# Designing a minibinder against Gp37

The target was the Gp37 protein of Chryseobacterium sp. 7.

Target sequence: MNYQAVESEIVHQMQANTDLSAIADITVLPEDIAQYKIPVVNGLVTVVFMSETFDKNQSIGPISQHSTATFTISIQSRRLRGPKGVYVISELIKQSLMGFTPTDCGAVSLGDFAYVNYQNDVWEYSLSVACRSLRTQILPHSVDPPLTDQPVYDQPQ

Starting minibinder: MSLTMAEAMRLASKLMEEAEKKHGDLEKAFDEAYEEMKKKGVPSENAVIALGFAFLRYEAFNQ

Predicted structure:
Amino acid sequence: MNYQAVESEIVHQMQANTDLSAIADITVLPEDIAQYKIPVVNGLVTVVFMSETFDKNQSIGPISQHSTATFTISIQSRRLRGPKGVYVISELIKQSLMGFTPTDCGAVSLGDFAYVNYQNDVWEYSLSVACRSLRTQILPHSVDPPLTDQPVYDQPQ
Amino acid sequence: MSLTMAEAMRLASKLMEEAEKKHGDLEKAFDEAYEEMKKKGVPSENAVIALGFAFLRYEAFNQ
């Protein structure tokens, strides 16, 4: 999986929801915090890749593994309720992302939505999202004799 | 003990606030909070991410 590209696609999918982008700024978690300035008018939504967990190989021949990639979405706002609050922002995020299919991935599914804190007059919640993908072993060109079109180990029949 | 990411984010925010109050310097607060999270057994990558969210709150909603 291209983690940077998928993070960007998730951000862009949320930004395309005009109701959401009207009440929140949406970004990836910046890696250079000291040089980063974010002007925030309403809420802030921040995305980061967390992990990719691979299933056991179940194919005969080339190694092929399904995986689950997990991303964390932080939702921050001075308001909890009302038309610009965390509850509305989170609902719009769920609407934007549930079923969204990043490039070469399965559809995004929703995970835990959890209270983080209320600190310095800012509410924070987290939303976990996940999508599946498939990674298949890339075989070298030079190992394909004319006798077989199949993987080096065995042919599926 | 394993923390959820929400629990790690909550811990990061609390430690960051305490350290910022102590030092008056957001970058020093980040470094101190990071060491405290590591002492509490939070994996380094989760601590950095959780503190990143906390730092970003200070920058975005700067008082």
């Amino acid at each position: 999986m291209n983690y940077q590209a998928v993070e960007s696609e998730i951000v862009h999918q949320m930004q395309a929801n005009t109701d959401l982008s009207a009440i929140a700024d949406i970004t990836v978690l910046p890696e250079d915090i000291a040089q980063y300035k974010i002007p925030v008018v309403n809420g802030l939504v921040t995305v980061v890749f967390m992990s990719e967990t691979f299933d056991k190989n179940q194919s005969i021949g080339p190694i092929s593994q399904h995986s689950t990639a997990t991303f964390t979405i932080s939702i921050q706002s001075r308001r909890l309720r009302g038309p610009k609050g965390v509850y509305v922002i989170s609902e719009l995020i769920k609407q934007s992302l549930m079923g969204f299919t990043p490039t070469d991935c399965g559809a995004v599914s929703l995970g835990d939505f959890a209270y983080v804190n209320y600190q310095n007059d800012v509410w924070e919640y987290s939303l976990s999202v996940a999508c599946r993908s498939l990674r298949t072993q890339i075989l070298p060109h030079s190992v394909d004799p004319p006798l077989t079109d199949q993987p080096v180990y065995d042919q599926p029949q | 003990m394993s923390l959820t990411m929400a629990e790690a984010m909550r811990l990061a925010s609390k430690l960051m606030e305490e350290a910022e109050k102590k030092h008056g310097d957001l970058e020093k607060a980040f470094d101190e909070a990071y060491e405290e999270m590591k002492k509490k057994g939070v994996p380094s990558e989760n601590a950095v991410i959780a503190l990143g969210f906390a730092f970003l709150r200070y920058e975005a909603f700067n008082q």

Every structure and every effect on binding described here was predicted by computer rather than measured.

## R10E/S13N/E27I/R57Y

The first candidate, with binder mutations R10E/S13N/E27I/R57Y, came out behind in the prediction, so the starting design remained the template. R57, on the binder's third helix, had formed a salt bridge with target E124, whereas tyrosine hydrogen-bonded to target Q119 and N120. In the first helix, E10 lost arginine's hydrogen bonds to the target backbone, while N13 gained one to target E124. I27 stayed peripheral. Removing both arginines may have outweighed the new bonds.

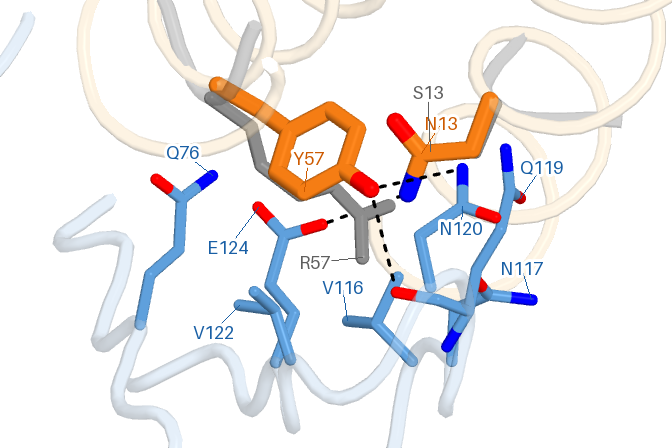
R57Y and S13N near target Q119, N120 and E124, with old side chains gray, new ones orange and target residues blue. Dashes in these pictures mark polar contacts in a single prediction; some don't hold up in repeat predictions, and the text doesn't count them.

## G52M/F53N

G52M/F53N was expected to be a much weaker binder. The binder's F53 had rested against target L29, T46, V48, T72 and S74, and asparagine offered only a hydrogen bond to T46. M52 reached target E31 and I33, but that apparently could not make up for removing a large, nonpolar ring.

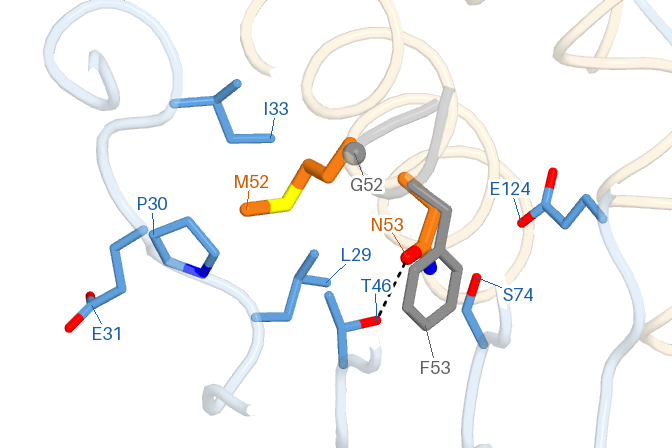
F53N and G52M beside target L29, E31, I33 and T46.

## M5Y/A6L/F53N

M5Y/A6L/F53N was computed to be highly unfavorable. Y5 preserved methionine's contacts with target M50 and T72, and L6 settled against target A114 and V116. N53 again gave up the ring's packing, making this shared mutation the likeliest cause of both setbacks.

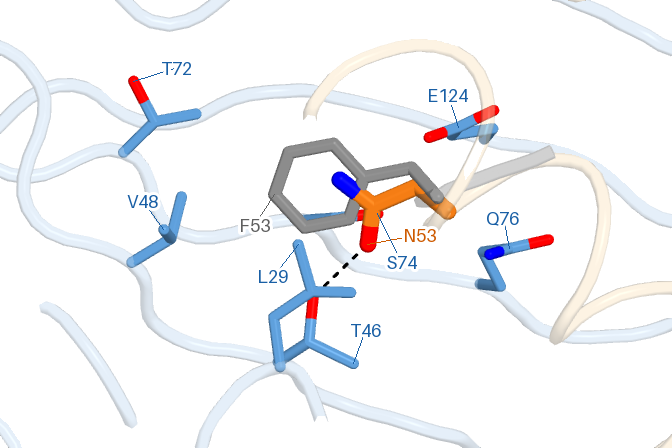
F53N among target L29, T46, V48, T72 and S74.

## E17D/R57K

E17D/R57K finished about level with the template and was not kept. The shorter D17 still touched target Q119. K57 retained the salt bridge to target E124 and added a hydrogen bond to N117, so lysine seemed a reasonable substitute for arginine.

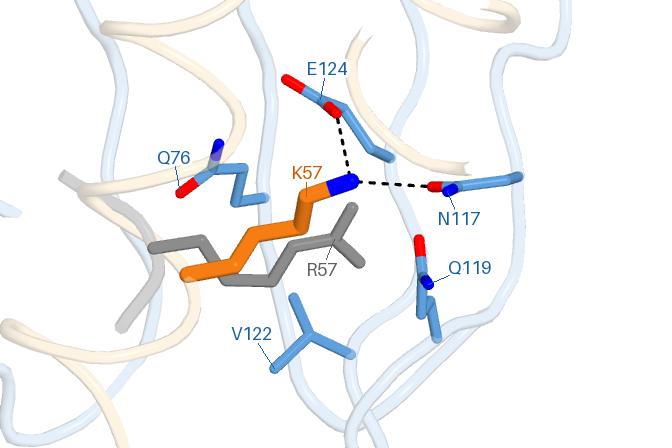
R57K near target Q76, N117, V122 and E124.

## F30Y/R57N

F30Y/R57N was predicted to impair binding severely. Short, neutral N57 hydrogen-bonded to target N120 but lost Q76 and the salt bridge to E124. On the binder's second helix, Y30 lost a faint contact with target I33. Comparison with lysine suggested that position 57 preferred a long, positive side chain, although Y30 may have contributed.

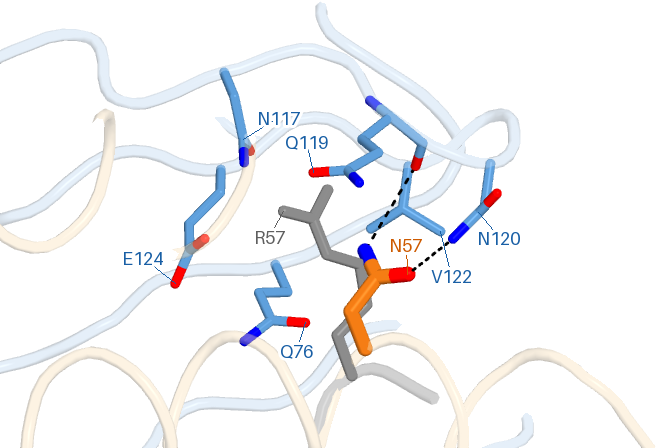
R57N near target Q76, N120, V122 and E124.

## R10K/R57K/N62I

R10K/R57K/N62I came out ahead in the prediction and became the template. K57 kept the bridge to target E124 and hydrogen-bonded to N117 and Q119. N62 had only grazed target R78, while isoleucine lay against N120. K10 still touched target V116 but lost arginine's backbone hydrogen bonds, so those were evidently dispensable. No single mutation could be credited.

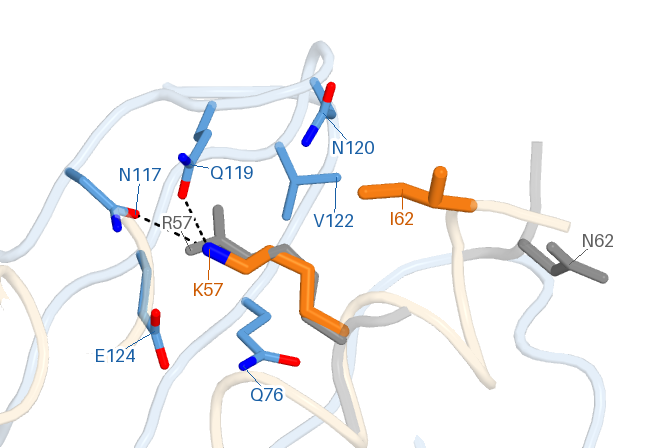
R57K and N62I with target N117, Q119, N120 and E124.

## A6P/E45H

A6P/E45H was computed to be favorable, and both mutations were carried forward. Proline, often tolerated near the beginning of a helix, turned alanine's glancing contact with target A114 into firmer packing. Neither residue at binder position 45 touched the target consistently, so the contacts explained the gain only in part.

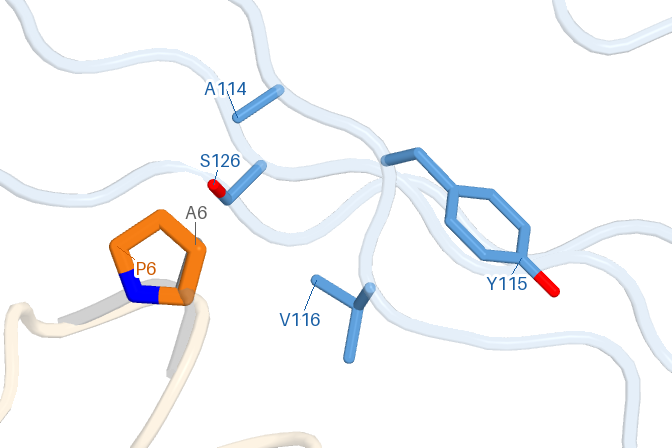
A6P beside target A114, Y115 and V116.

## E27L/I62K

E27L/I62K left predicted binding essentially unchanged, and the template stayed. L27 met target A34 just as glutamate had. K62 lost isoleucine's contact with target N120, though the binder's K57 gained a backbone hydrogen bond there, perhaps compensating.

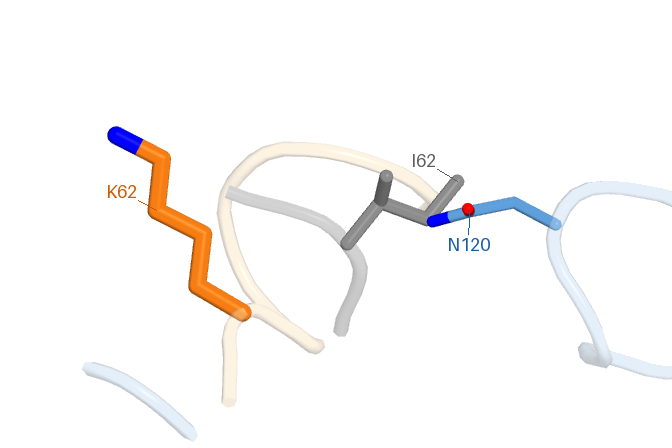
I62K beside target N120.

## S13N/N46D/V48F/I49A

S13N/N46D/V48F/I49A was expected to be a stronger binder and took over as the template. Asparagine reached further than serine, hydrogen-bonding to target E124, while the binder's K57 lost its salt bridge to that residue. F48 packed against target L29, which valine had not reached. A49 largely withdrew from target L29, V48 and M50, and D46 barely brushed M50. Meanwhile, the binder's H45 engaged target M50 and the backbone of F49. The benefit may have come from this repacking as a whole.

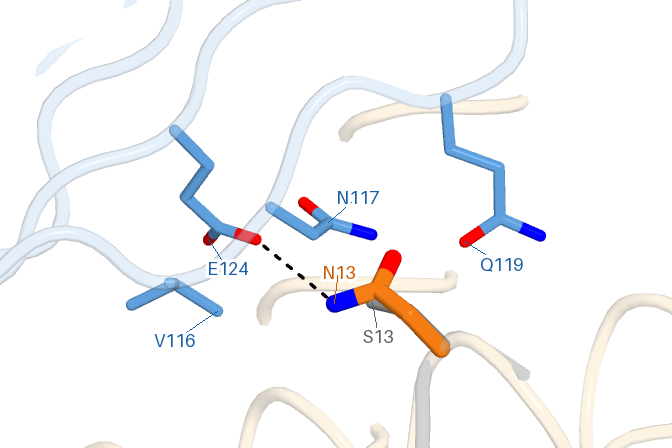
S13N among target N117, Q119 and E124.

## N13L/F53M/L56V/F61Y

N13L/F53M/L56V/F61Y came out far behind, and the prediction could not place it reliably on the target. Leucine could not reproduce N13's side-chain hydrogen bond, M53 lacked the ring, and V56 shortened a side chain resting on target P30 and T46. Y61 added a hydroxyl to a ring nestled among target V40, L44 and Q76 to R78. Any of these could have been responsible.

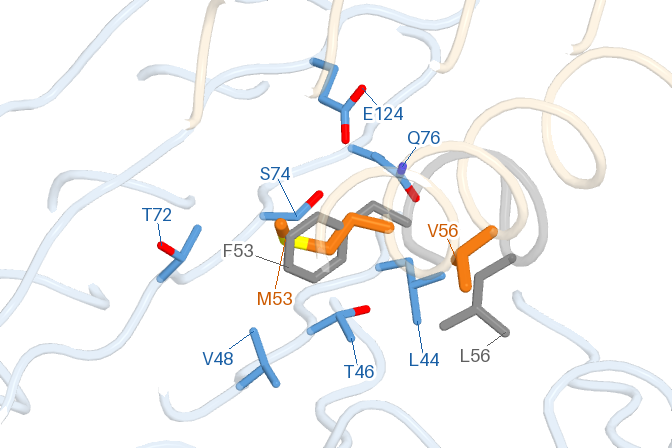
F53M and L56V, overlaid on the template's pose, near target L44, T46, V48 and T72.

## F48L/F53Y/F55L/F61M

F48L/F53Y/F55L/F61M was predicted to impair binding greatly. Y53 kept the ring's packing and added hydrogen bonds to the target backbone. However, L48 lost target L29, L55 lost A34, and M61 only skimmed the loop around V40, abandoning phenylalanine's broad contact. That last loss was a plausible cause, though the tyrosine was not cleared.

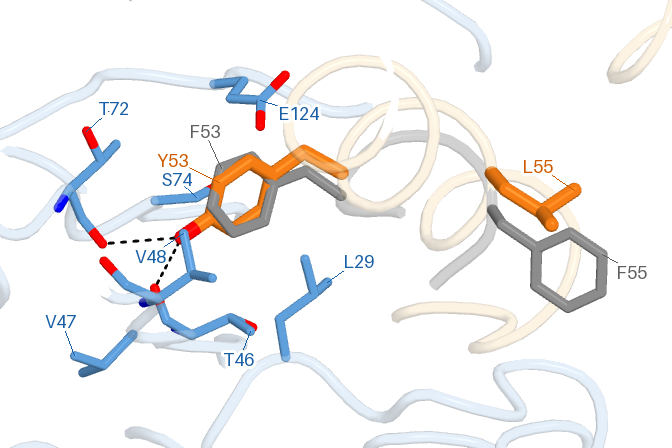
F53Y and F55L with target L29, T46, V48 and T72.

## A8K/V42I/E59L

A8K/V42I/E59L made little difference to predicted binding and was set aside. Binder positions 8 and 42 had no lasting target contact before or after. L59 gained packing on target I33, but the binder's A60 and F61 lost target V40, possibly cancelling the benefit.

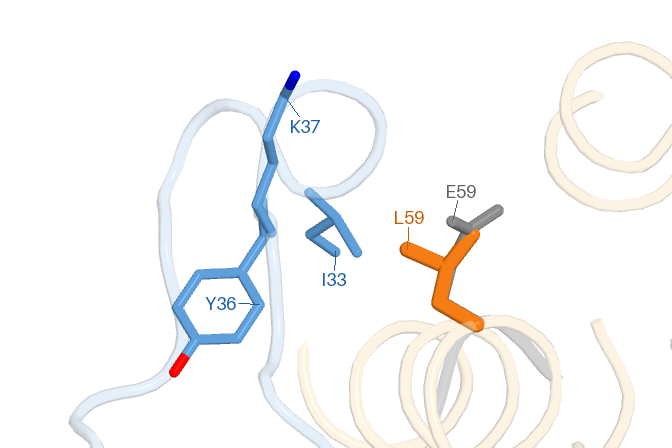
E59L near target I33, Y36 and K37.

## F55Y/K57R/A60L

F55Y/K57R/A60L was computed to be unfavorable. Y55 still covered target I33 and A34, R57 restored the salt bridge to E124, and the bulkier L60 reached Y36 and K37. The binder's L56 shifted from target P30 to L44. The contacts gave no clear explanation, but a richer interface did not guarantee a better prediction.

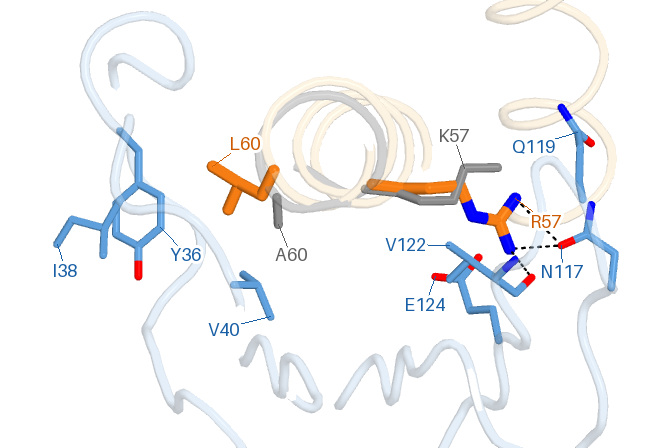
K57R and A60L with target Y36, V40, V122 and E124.

## E27K/P43S

E27K/P43S was computed to be roughly neutral, leaving the template in place. K27 touched target A34 despite the charge reversal, and binder loop position 43 remained clear of the target. With glutamate, leucine and lysine all tolerated, position 27 seemed indifferent to charge.

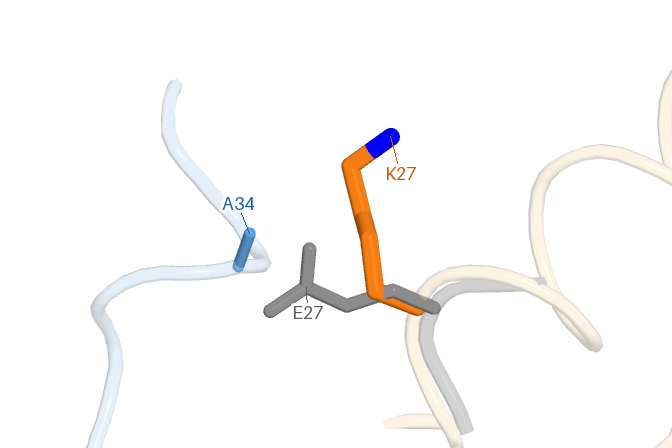
E27K beside target A34.

## F48E/L56P

F48E/L56P was expected to be a far weaker binder, and no dependable binding arrangement emerged. Glutamate put a charge where a ring had met the nonpolar target L29. Proline replaced the leucine lying on target P30 and T46 and, lacking a backbone NH, may have disrupted the binder's third helix.

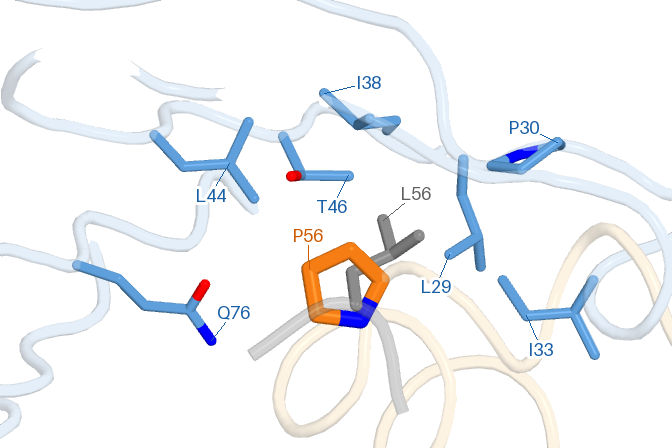
L56P, overlaid on the template's pose, near target P30, L44 and T46.

## N13K/F48V

N13K/F48V came out behind in the prediction. K13 turned the hydrogen bond to target E124 into a salt bridge, while the binder's V48 lost target L29. This suggested that the ring at position 48 was useful, although lysine might also have fitted less well than asparagine.

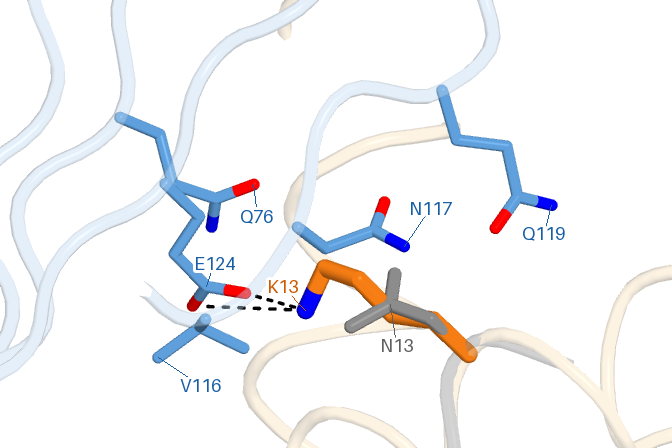
N13K among target N117, Q119 and E124.

## M5K/E59A

M5K/E59A was predicted to impair binding sharply. Methionine had lain across target M50 and T72, and lysine kept only M50. Position 59 was marginal with either residue, so the likelier problem was bringing a charge against that nonpolar target methionine.

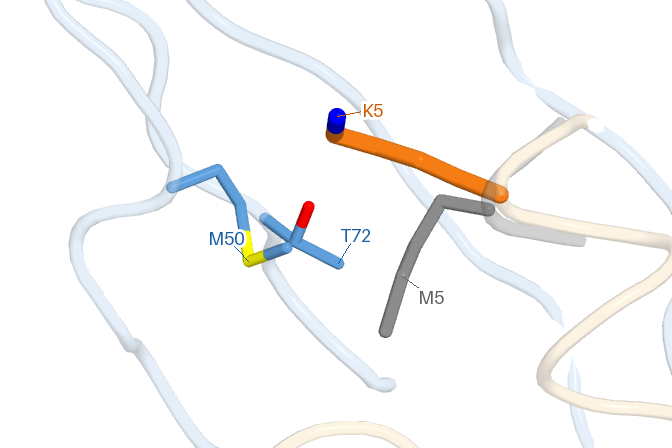
M5K against target M50 and T72.

## E17Q/G52D/L56Q

E17Q/G52D/L56Q was computed to be very unfavorable. Q17 lost target Q119, and Q56 lost P30 and T46. D52 formed a salt bridge with target R79, away from glycine's former neighbors L29 and I33, indicating that the binder had moved. Polar side chains at 52 and 56 probably suited the original, largely nonpolar patch poorly.

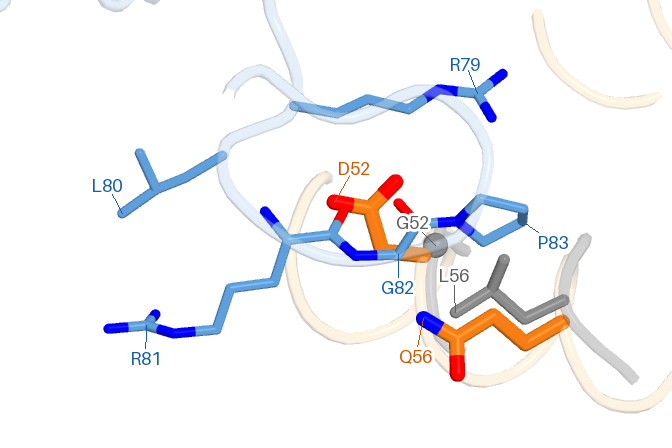
L56Q and G52D near target R79, L80 and R81, with the template overlaid on the new pose.

## E17V/H45Q/F53Y

E17V/H45Q/F53Y fell far behind in the prediction. V17 touched target Q119 without glutamate's hydrogen bond. Q45 bonded to the backbone of target M50 but lost histidine's packing there and its bond to F49. Y53 again preserved the ring's contacts and bonded to the target backbone. Both tyrosine candidates fared badly, hinting that the hydroxyl was costly to bury, though neither isolated it.

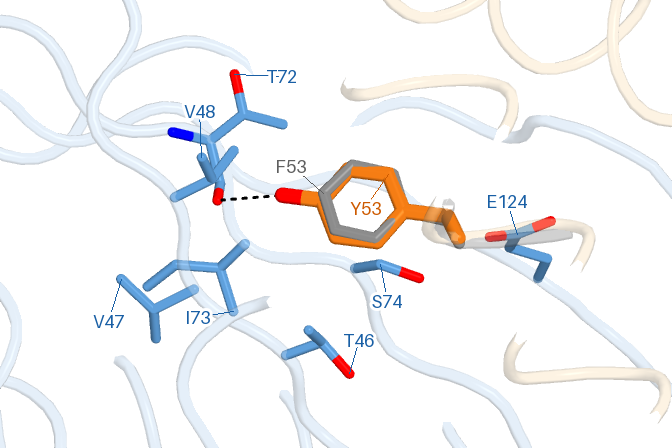
F53Y among target T46, V48, T72 and S74.

## What the predictions favored

The best design came from the S13N/N46D/V48F/I49A candidate, which also carried R10K/R57K/N62I and A6P/E45H. It was expected to be a much stronger binder than the starting design, with a confidently modelled interface.

Final minibinder: MSLTMPEAMKLANKLMEEAEKKHGDLEKAFDEAYEEMKKKGVPSHDAFAALGFAFLKYEAFIQ

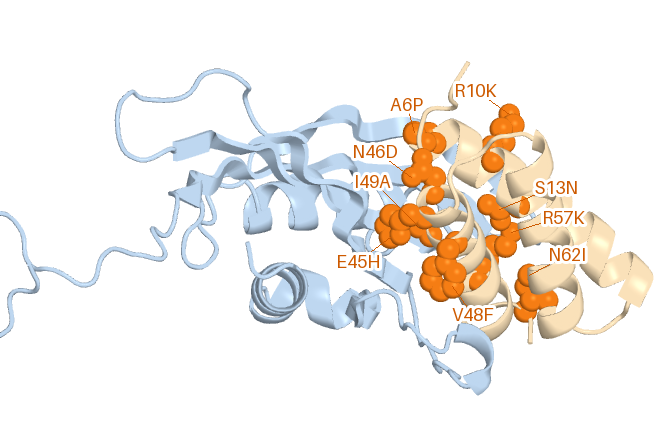
The final complex, with the target pale blue, the binder pale orange and side chains that differ from the start as orange spheres.

The predictions favored a nonpolar face on the binder's third helix. F53 covered the target strands around T46, V48, T72 and S74, and every candidate that replaced it fared much worse. F61 lay among target V40, L44 and Q76 to R78, and L56 rested on P30 and T46. They were flanked by F48 on target L29, F55 on I33 and A34, and I62 on N120. From the first helix, M5 met target M50 and T72, and M9 met V116 and S126.

Around target N117, Q119 and E124, the predictions favored polar partners: asparagine at binder position 13, an acid at 17 and a long, basic residue at 57, even without a lasting salt bridge. Binder positions 8, 27, 42, 43 and 59 appeared permissive.

The predictions argued against replacing F53 or F61, placing a polar residue or proline at 56, shrinking F48, or putting a charge at 5 or 48. Because mutations always came in groups, each preference remained an inference, but extra hydrogen bonds and salt bridges generally failed to compensate for lost nonpolar packing.